Scientist: The target is a DUF3126 domain-containing protein from Alphaproteobacteria: MTPTEIARVEDYLRRTFDNPKIAVDVPKKKHLPVEMRVGDEFVGVVHRDEDEGEVSYSLNLVILEEDLPPAK

The starting nanobody, numbered sequentially along its chain, is: QVQLQESGGGLVQPGGSLRLSCAASGDVGLFVQRGWYRQAPGHQRELVAVKYQDGRTEYTESVKGRFTISRDNARKMVYLQMNSLKPEDTAVYYCNAHIVRRRGGLRKLEDYWGQGTQVTVSS

Predicted complex (target, then binder):
């Protein structure tokens, strides 16, 4: 993903989720994934997909069991 | 602490095959992705193959059709099957993992590397 794509995805996510703390980071090195965070907290990665010339972006959120509320 | 340990490197003739293994040990969190990189003398470290958490894979063009990345989640292993080896595949091969861990109350994505295993393809 280019820095321009990252900025556009970030803007979309901020508007769609109504959350200005959402950030999508430009990776510092080529091997690093495109990280999504809320404030300072990592929440997932963004992938660019292309299928038959059609571009889309997938967001893989990572939810840890330890972060879930206690079972009732 | 997470430690990555590669094995399976060695000397092989052109056209031969090798299977690299990478074992993860220690307080292993959740893998977001695992991959193989390589570095030849005088060159920068380059991507060979990556396997994502959802099962998607990515290969550098020069190895497509010859190399296959796979995993065994129960054993916390990732593998690289290298077929039809060529002299240009000669390099130190490194295992890489991106792991979600909590540090200082915050979830962080952390980057871990193994020490490398030498693969030499000579005529």

Colleague: Nothing here rests on measurement; every structure and every effect on binding is predicted.

Scientist: Does L109->R, in the binder's CDR3, disrupt association with the target?

Colleague: No, predicted association is essentially unaffected. Leucine lies against target P33, E35 and F42. Arginine keeps those contacts, presumably through its long hydrocarbon stem, and adds a salt bridge to E35. Nearby, binder H98, V100 and D111 each give up some packing, which may offset the gain. The starting design remains the parent.

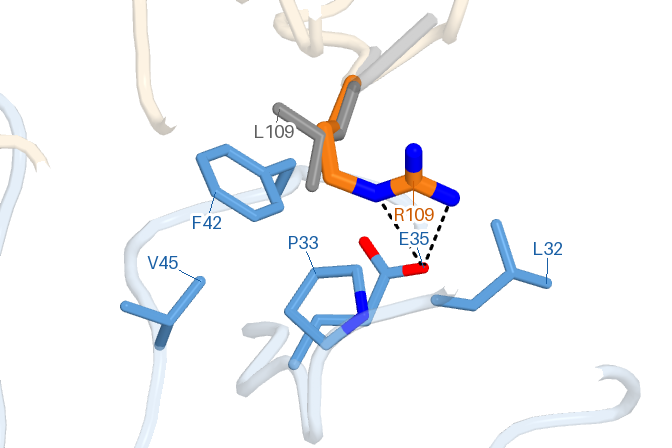
L109->R is shown near target P33, E35 and F42, with the old side chain gray, the new one orange and target residues blue. Each close-up shows one of several predicted models, with close polar atoms joined by dashes; only those that persist from model to model count as bonds in the text.

Scientist: Is R102->M + R107->G + L109->G deleterious to binding?

Colleague: Yes, it is predicted to be severely deleterious. In the parent's CDR3, R102 forms salt bridges with target E41, E66 and D67, R107 pairs with D67 and rests on E41 and L64, and L109 covers P33, E35 and F42. The variant has no reliable bound structure. Removing charge and packing together plausibly undermines the loop, but no single edit can be blamed.

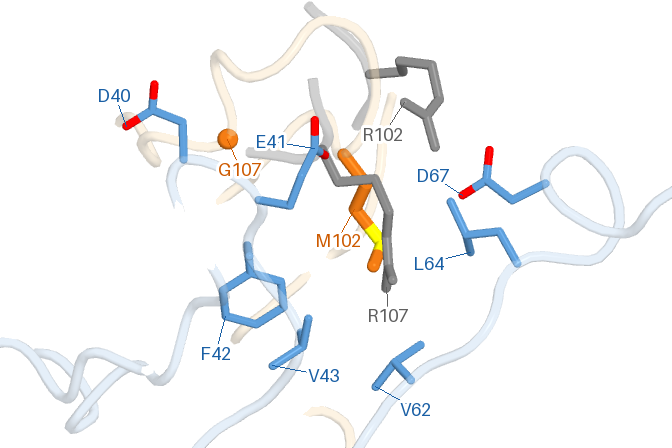
R107->G and R102->M are shown with target E41, F42, L64 and D67.

Scientist: Is the H98->F variant, also in CDR3, expected to bind less well than the parent?

Colleague: No, comparable binding is expected. Phenylalanine sits on target L32 and P33, as histidine does. Binder Q33 and L47 pick up contacts with target P33 and H31, while binder D111 loses its hydrogen bond to H31. The changes seem to balance, and the parent stays.

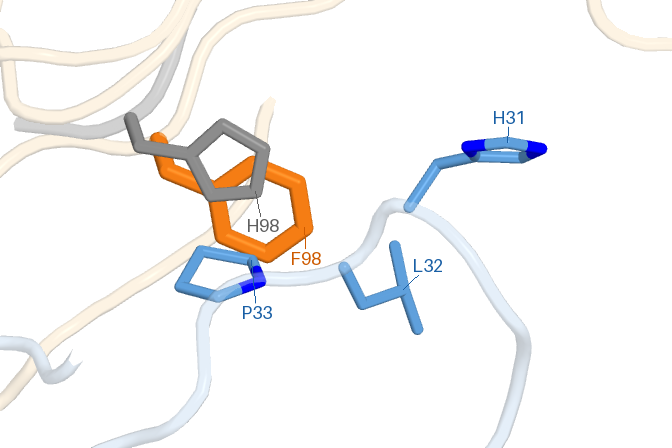
H98->F is shown beside target H31, L32 and P33.

Scientist: I need a binder at least as good as the parent. Does V32->L, in CDR1, clear that bar?

Colleague: Yes, and it is predicted to surpass it. Both side chains touch target V45, and binder R56 loses a hydrogen bond to target S58, so the contacts don't explain the gain. Leucine's longer reach may suit this nonpolar spot. This variant becomes the parent.

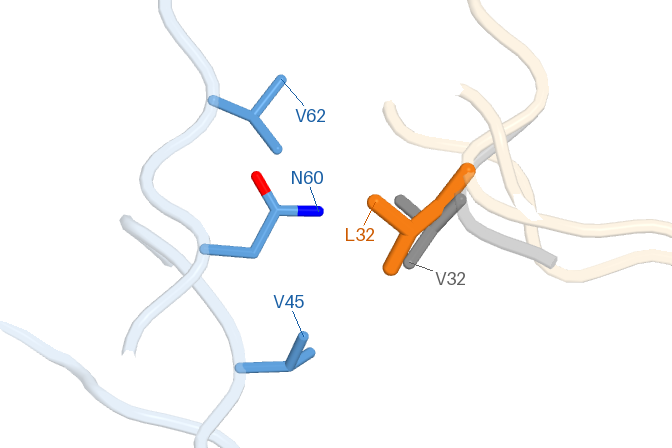
V32->L is shown with target V45, N60 and V62.

Scientist: Would swapping the parent for R101->L + L106->P + R107->L improve our hit?

Colleague: Yes, a predicted improvement. All are in CDR3. Position 101 has no lasting target contact either way, and proline at 106 touches target D40 as leucine does, perhaps also stiffening the loop. At 107, leucine gives up arginine's salt bridge to target D67 and hydrogen bond to the V62 backbone. It keeps the backbone hydrogen bonds to E41 and F42 and adds F42 to its packing on E41 and L64. This variant alone can't apportion the credit. All three edits are carried forward.

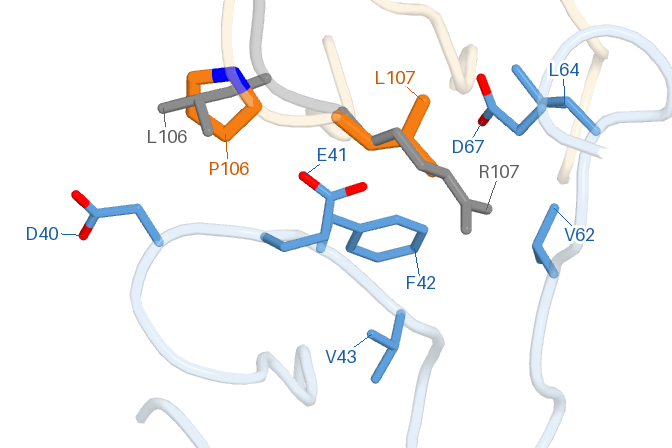
R107->L and L106->P are shown with target D40, E41, F42 and L64.

Scientist: Does R56->P + L109->A + D111->A disrupt association?

Colleague: Yes, predicted association is badly disrupted. R56, in CDR2, only grazes target H47, and proline makes no stable contact. Alanine at 109 keeps target F42 but no longer reaches P33 or E35. Alanine at 111, in CDR3, loses aspartate's hydrogen bond to target H31 and its packing on H31 and L32. Framework Y37 also leaves H31. Stripping this patch is a likely cause, though the edits aren't separated. We keep the parent.

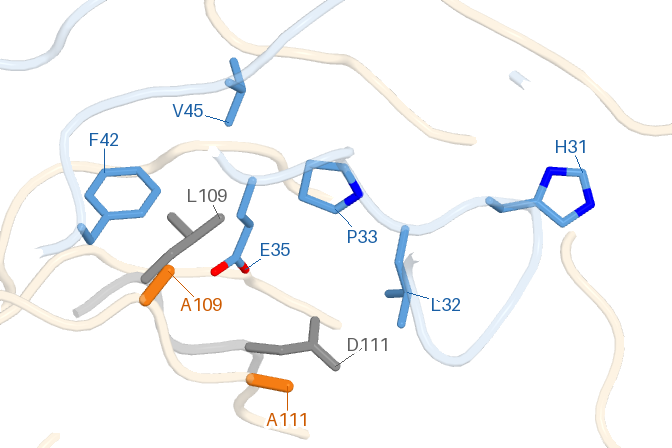
L109->A and D111->A are shown with target H31, L32, P33, E35 and F42.

Scientist: Is the reversion L107->R deleterious on its own?

Colleague: Yes, deleterious by prediction. Arginine recovers the salt bridge to target D67 and hydrogen bonds to the backbone of F42 and V62, but stops packing on F42. Nonpolar contact there seems worth more than these polar links, which must compete with water. This isolates leucine 107 as a contributor to the earlier gain, and it stays.

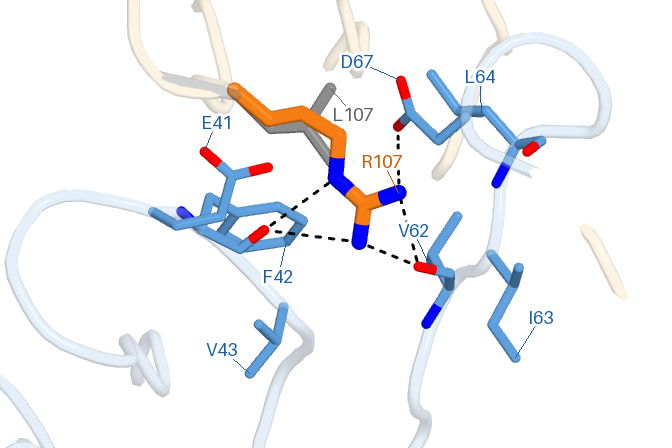
L107->R is shown with target F42, V62, L64 and D67.

Scientist: Is V100->Y, in CDR3, predicted to bind less well than the parent?

Colleague: Yes, much weaker binding is predicted. Tyrosine touches target F42 and V62 just as valine does. Binder R102 gains a salt bridge to target E66, while binder L107 loses its packing on E41. Those shifts hardly explain so large a drop; the ring may be too bulky for a space that suits valine.

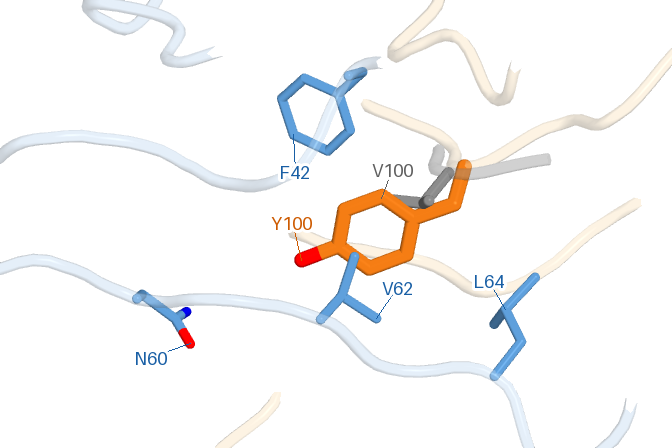
V100->Y is shown with target F42, V62 and L64.

Scientist: Does L32->I + L109->T + D111->L at least match the parent?

Colleague: No, it is predicted to fall short. Binder residue 32 moves from target V45 to F42. Threonine at 109 hydrogen-bonds to target E35 but loses P33, and leucine at 111 has no settled contact, forfeiting target H31 and L32. Framework W113 also loses H31. As with the alanines, losing this patch accompanies a decline, though the individual shares are unknown.

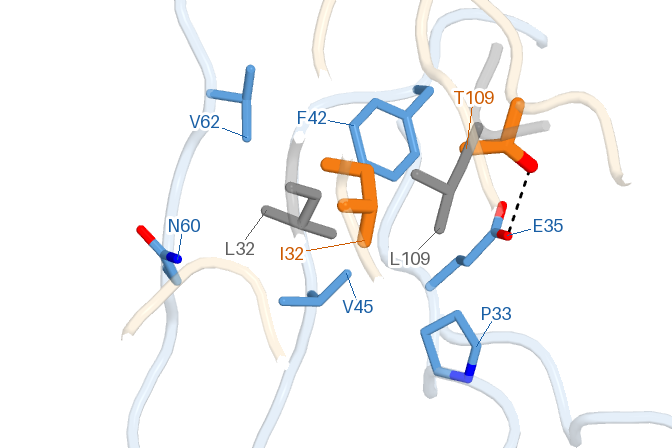
L109->T and L32->I are shown with target P33, E35, F42 and V45.

Scientist: Would replacing the parent with L107->Y improve our hit?

Colleague: No, it is a large predicted setback. Tyrosine packs against target F42, L64 and D67 and hydrogen-bonds to D67, but the backbone hydrogen bonds to E41 and F42 disappear. Binder P106 also slips from target D40 to E41. I infer that accommodating the ring pulls the loop away from the target's strand.

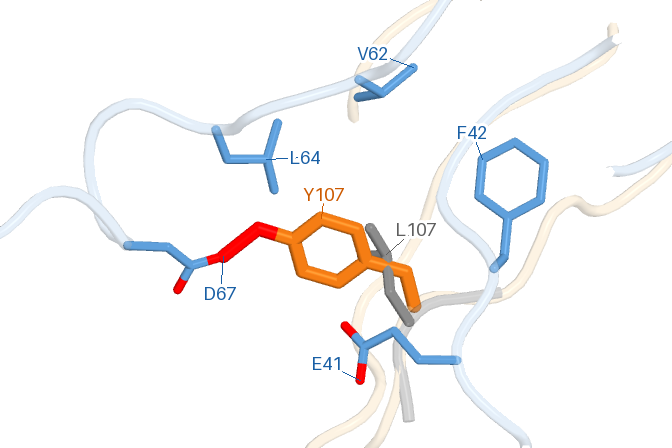
L107->Y is shown with target E41, F42, L64 and D67.

Scientist: Does N96->L + L107->Y + L109->F disrupt association?

Colleague: Yes, the prediction is that it does. At the base of CDR3, leucine 96 settles against target H31, which asparagine only brushes. Tyrosine 107 again bonds to target D67 and lacks the backbone hydrogen bonds. Phenylalanine 109 keeps target E35 and F42 but loses P33. The decline is milder than with tyrosine alone, so another edit may compensate, but the parent stays ahead.

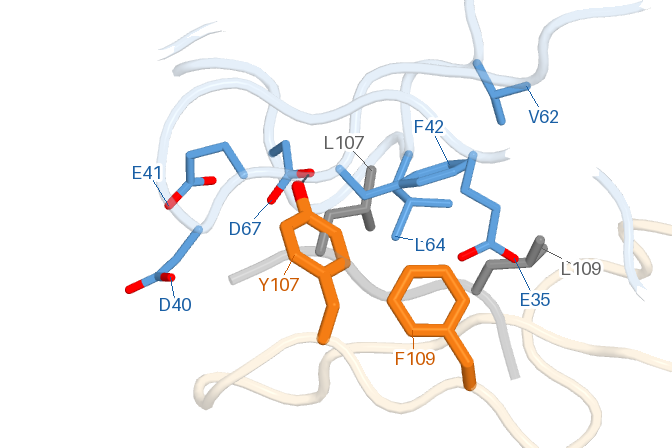
L107->Y and L109->F are shown with target E35, E41, F42 and D67.

Scientist: Is L107->F deleterious?

Colleague: Yes, strongly so in the prediction. Leucine's packing on target E41, F42 and L64 and its backbone bonds give way to a complex too uncertain to read. Phenylalanine lacks tyrosine's hydroxyl, which suggests the trouble with both is the ring itself.

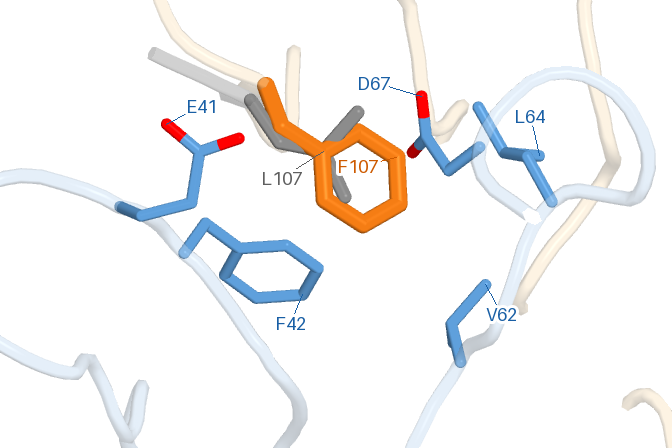
L107->F is shown with target E41, F42 and L64.

Scientist: Is L107->V expected to bind less well than the parent?

Colleague: No, similar binding is expected. Valine preserves the packing on target E41, F42 and L64 and the backbone hydrogen bonds, and binder P106 adds contact with E41. A smaller branched aliphatic side chain appears sufficient. With no gain, leucine is retained.

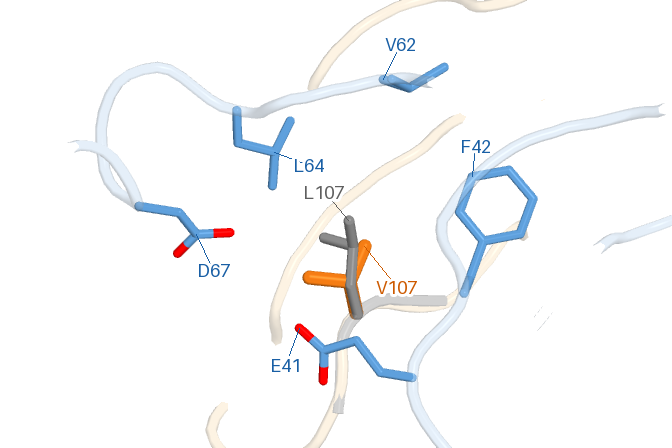
L107->V is shown with target E41, F42 and L64.

Scientist: Is H98->R at least as good as the parent?

Colleague: No, its predicted binding falls short. Arginine keeps target P33 but trades L32 for H31, hydrogen-bonding to that residue's backbone. Binder D111 loses its hold on H31, and binder L109 loses P33. The long, charged side chain seems to unsettle its neighbors for little return.

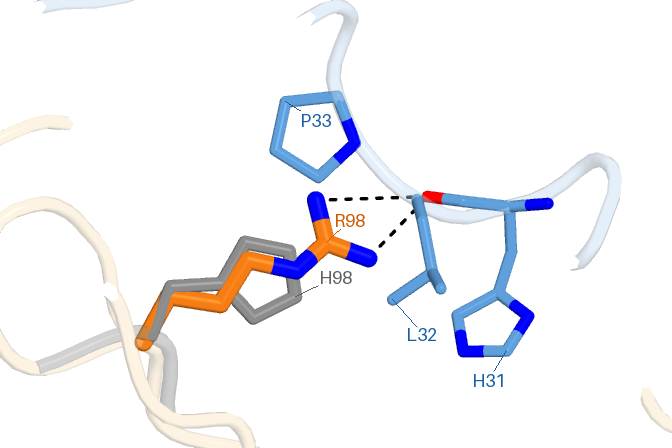
H98->R is shown with target H31, L32 and P33.

Scientist: Would switching to R56->N improve our hit?

Colleague: No, it's predicted to be a lateral change. Arginine only skims target H47, and asparagine makes no consistent contact. This CDR2 side chain apparently contributes little in the parent, which we keep.

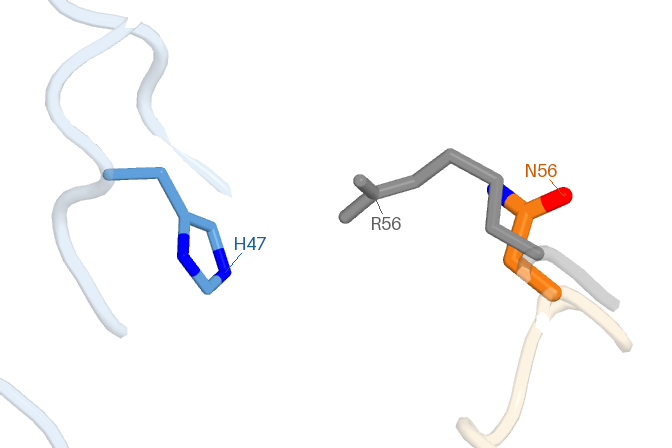
R56->N is shown near target H47.

Scientist: Does H98->L disrupt association?

Colleague: No, association is predicted to be promoted. Leucine rests on the same target L32 and P33 as histidine, and binder L32 loses its packing on target V45, so added contacts aren't the explanation. An aliphatic side chain may fit this nonpolar pair better and cost less to bury. Shape probably matters too, since phenylalanine brings no gain in the starting design. This variant is the new parent.

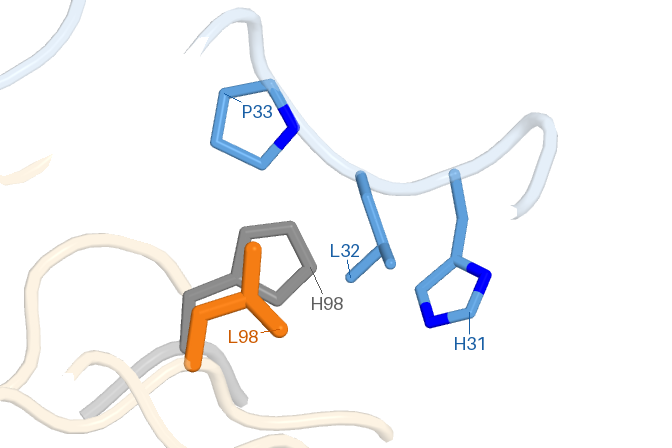
H98->L is shown with target L32 and P33.

Scientist: Is L107->G deleterious?

Colleague: Yes, it is computed to be deleterious. The backbone hydrogen bonds to target E41 and F42 survive, but the side-chain packing on E41, F42 and L64 is gone. Binder V100 and P106 pick up L64 and E41, apparently without making up the loss. Glycine may also loosen the loop. Leucine stays.

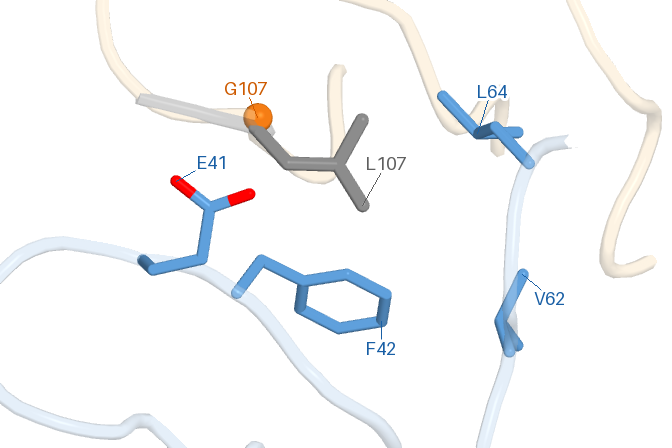
L107->G is shown with target E41, F42 and L64.

Scientist: Is L32->Q + L107->F + L109->Y predicted to bind less well than the parent?

Colleague: Yes, far weaker binding is predicted. Glutamine 32 packs on target V45, which leucine now only brushes. Phenylalanine 107 touches target F42, V62 and L64 but lacks the backbone hydrogen bonds, and tyrosine 109 trades target P33 for V45. Phenylalanine 107 is the leading suspect, given its predicted effect alone, though the others may contribute.

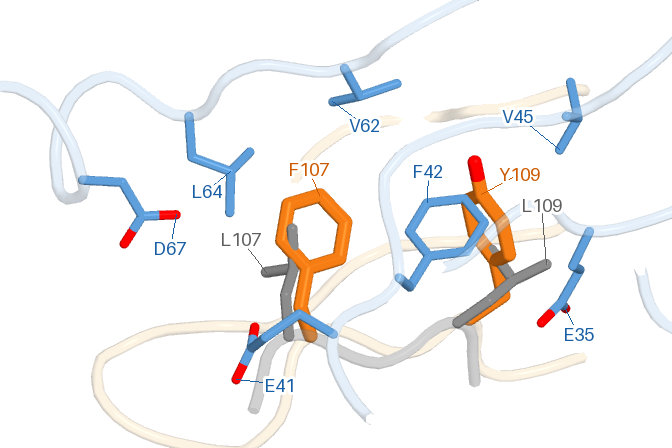
L107->F and L109->Y are shown with target E35, F42, V45, V62 and L64.

Scientist: Which design comes out best overall?

Colleague: The one carrying V32->L + H98->L + R101->L + L106->P + R107->L. It is predicted to bind far better than the start, with a confidently modelled interface: QVQLQESGGGLVQPGGSLRLSCAASGDVGLFLQRGWYRQAPGHQRELVAVKYQDGRTEYTESVKGRFTISRDNARKMVYLQMNSLKPEDTAVYYCNALIVLRRGGPLKLEDYWGQGTQVTVSS

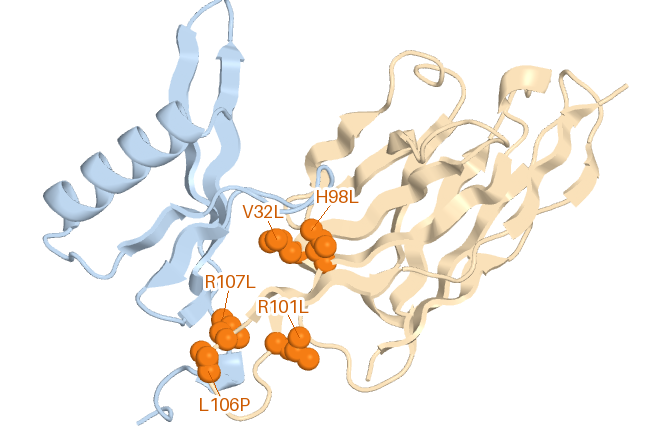
The final complex is shown with the target pale blue, the binder pale orange and side chains that differ from the start as orange spheres.

Scientist: So what does this target want from a binder?

Colleague: The predictions favor a CDR3 that lays modest aliphatic side chains on the target's nonpolar patches. Binder 107 does best as leucine or valine, packing on target F42 and L64 while its backbone bonds to E41 and F42. Beside it, valine suits binder 100 against target F42 and V62, and leucine suits binder 98 against target L32 and P33. Binder 109 spans target P33, E35 and F42, with arginine matching leucine in the starting design. In CDR1, leucine is favored over valine at 32, though its contacts are light.

The best design also keeps binder R102 paired with target E41 and D67, binder P106 on target D40, binder L30 on target L64, and binder D111, Y37 and W113 around target H31. None of these is tested alone.

The predictions disfavor aromatic rings or glycine at 107, tyrosine at 100, arginine at 98 or 107, and combined edits that strip contacts from 109 and 111. Across these variants, an extra salt bridge or hydrogen bond is a poor trade when it costs nonpolar packing or backbone pairing.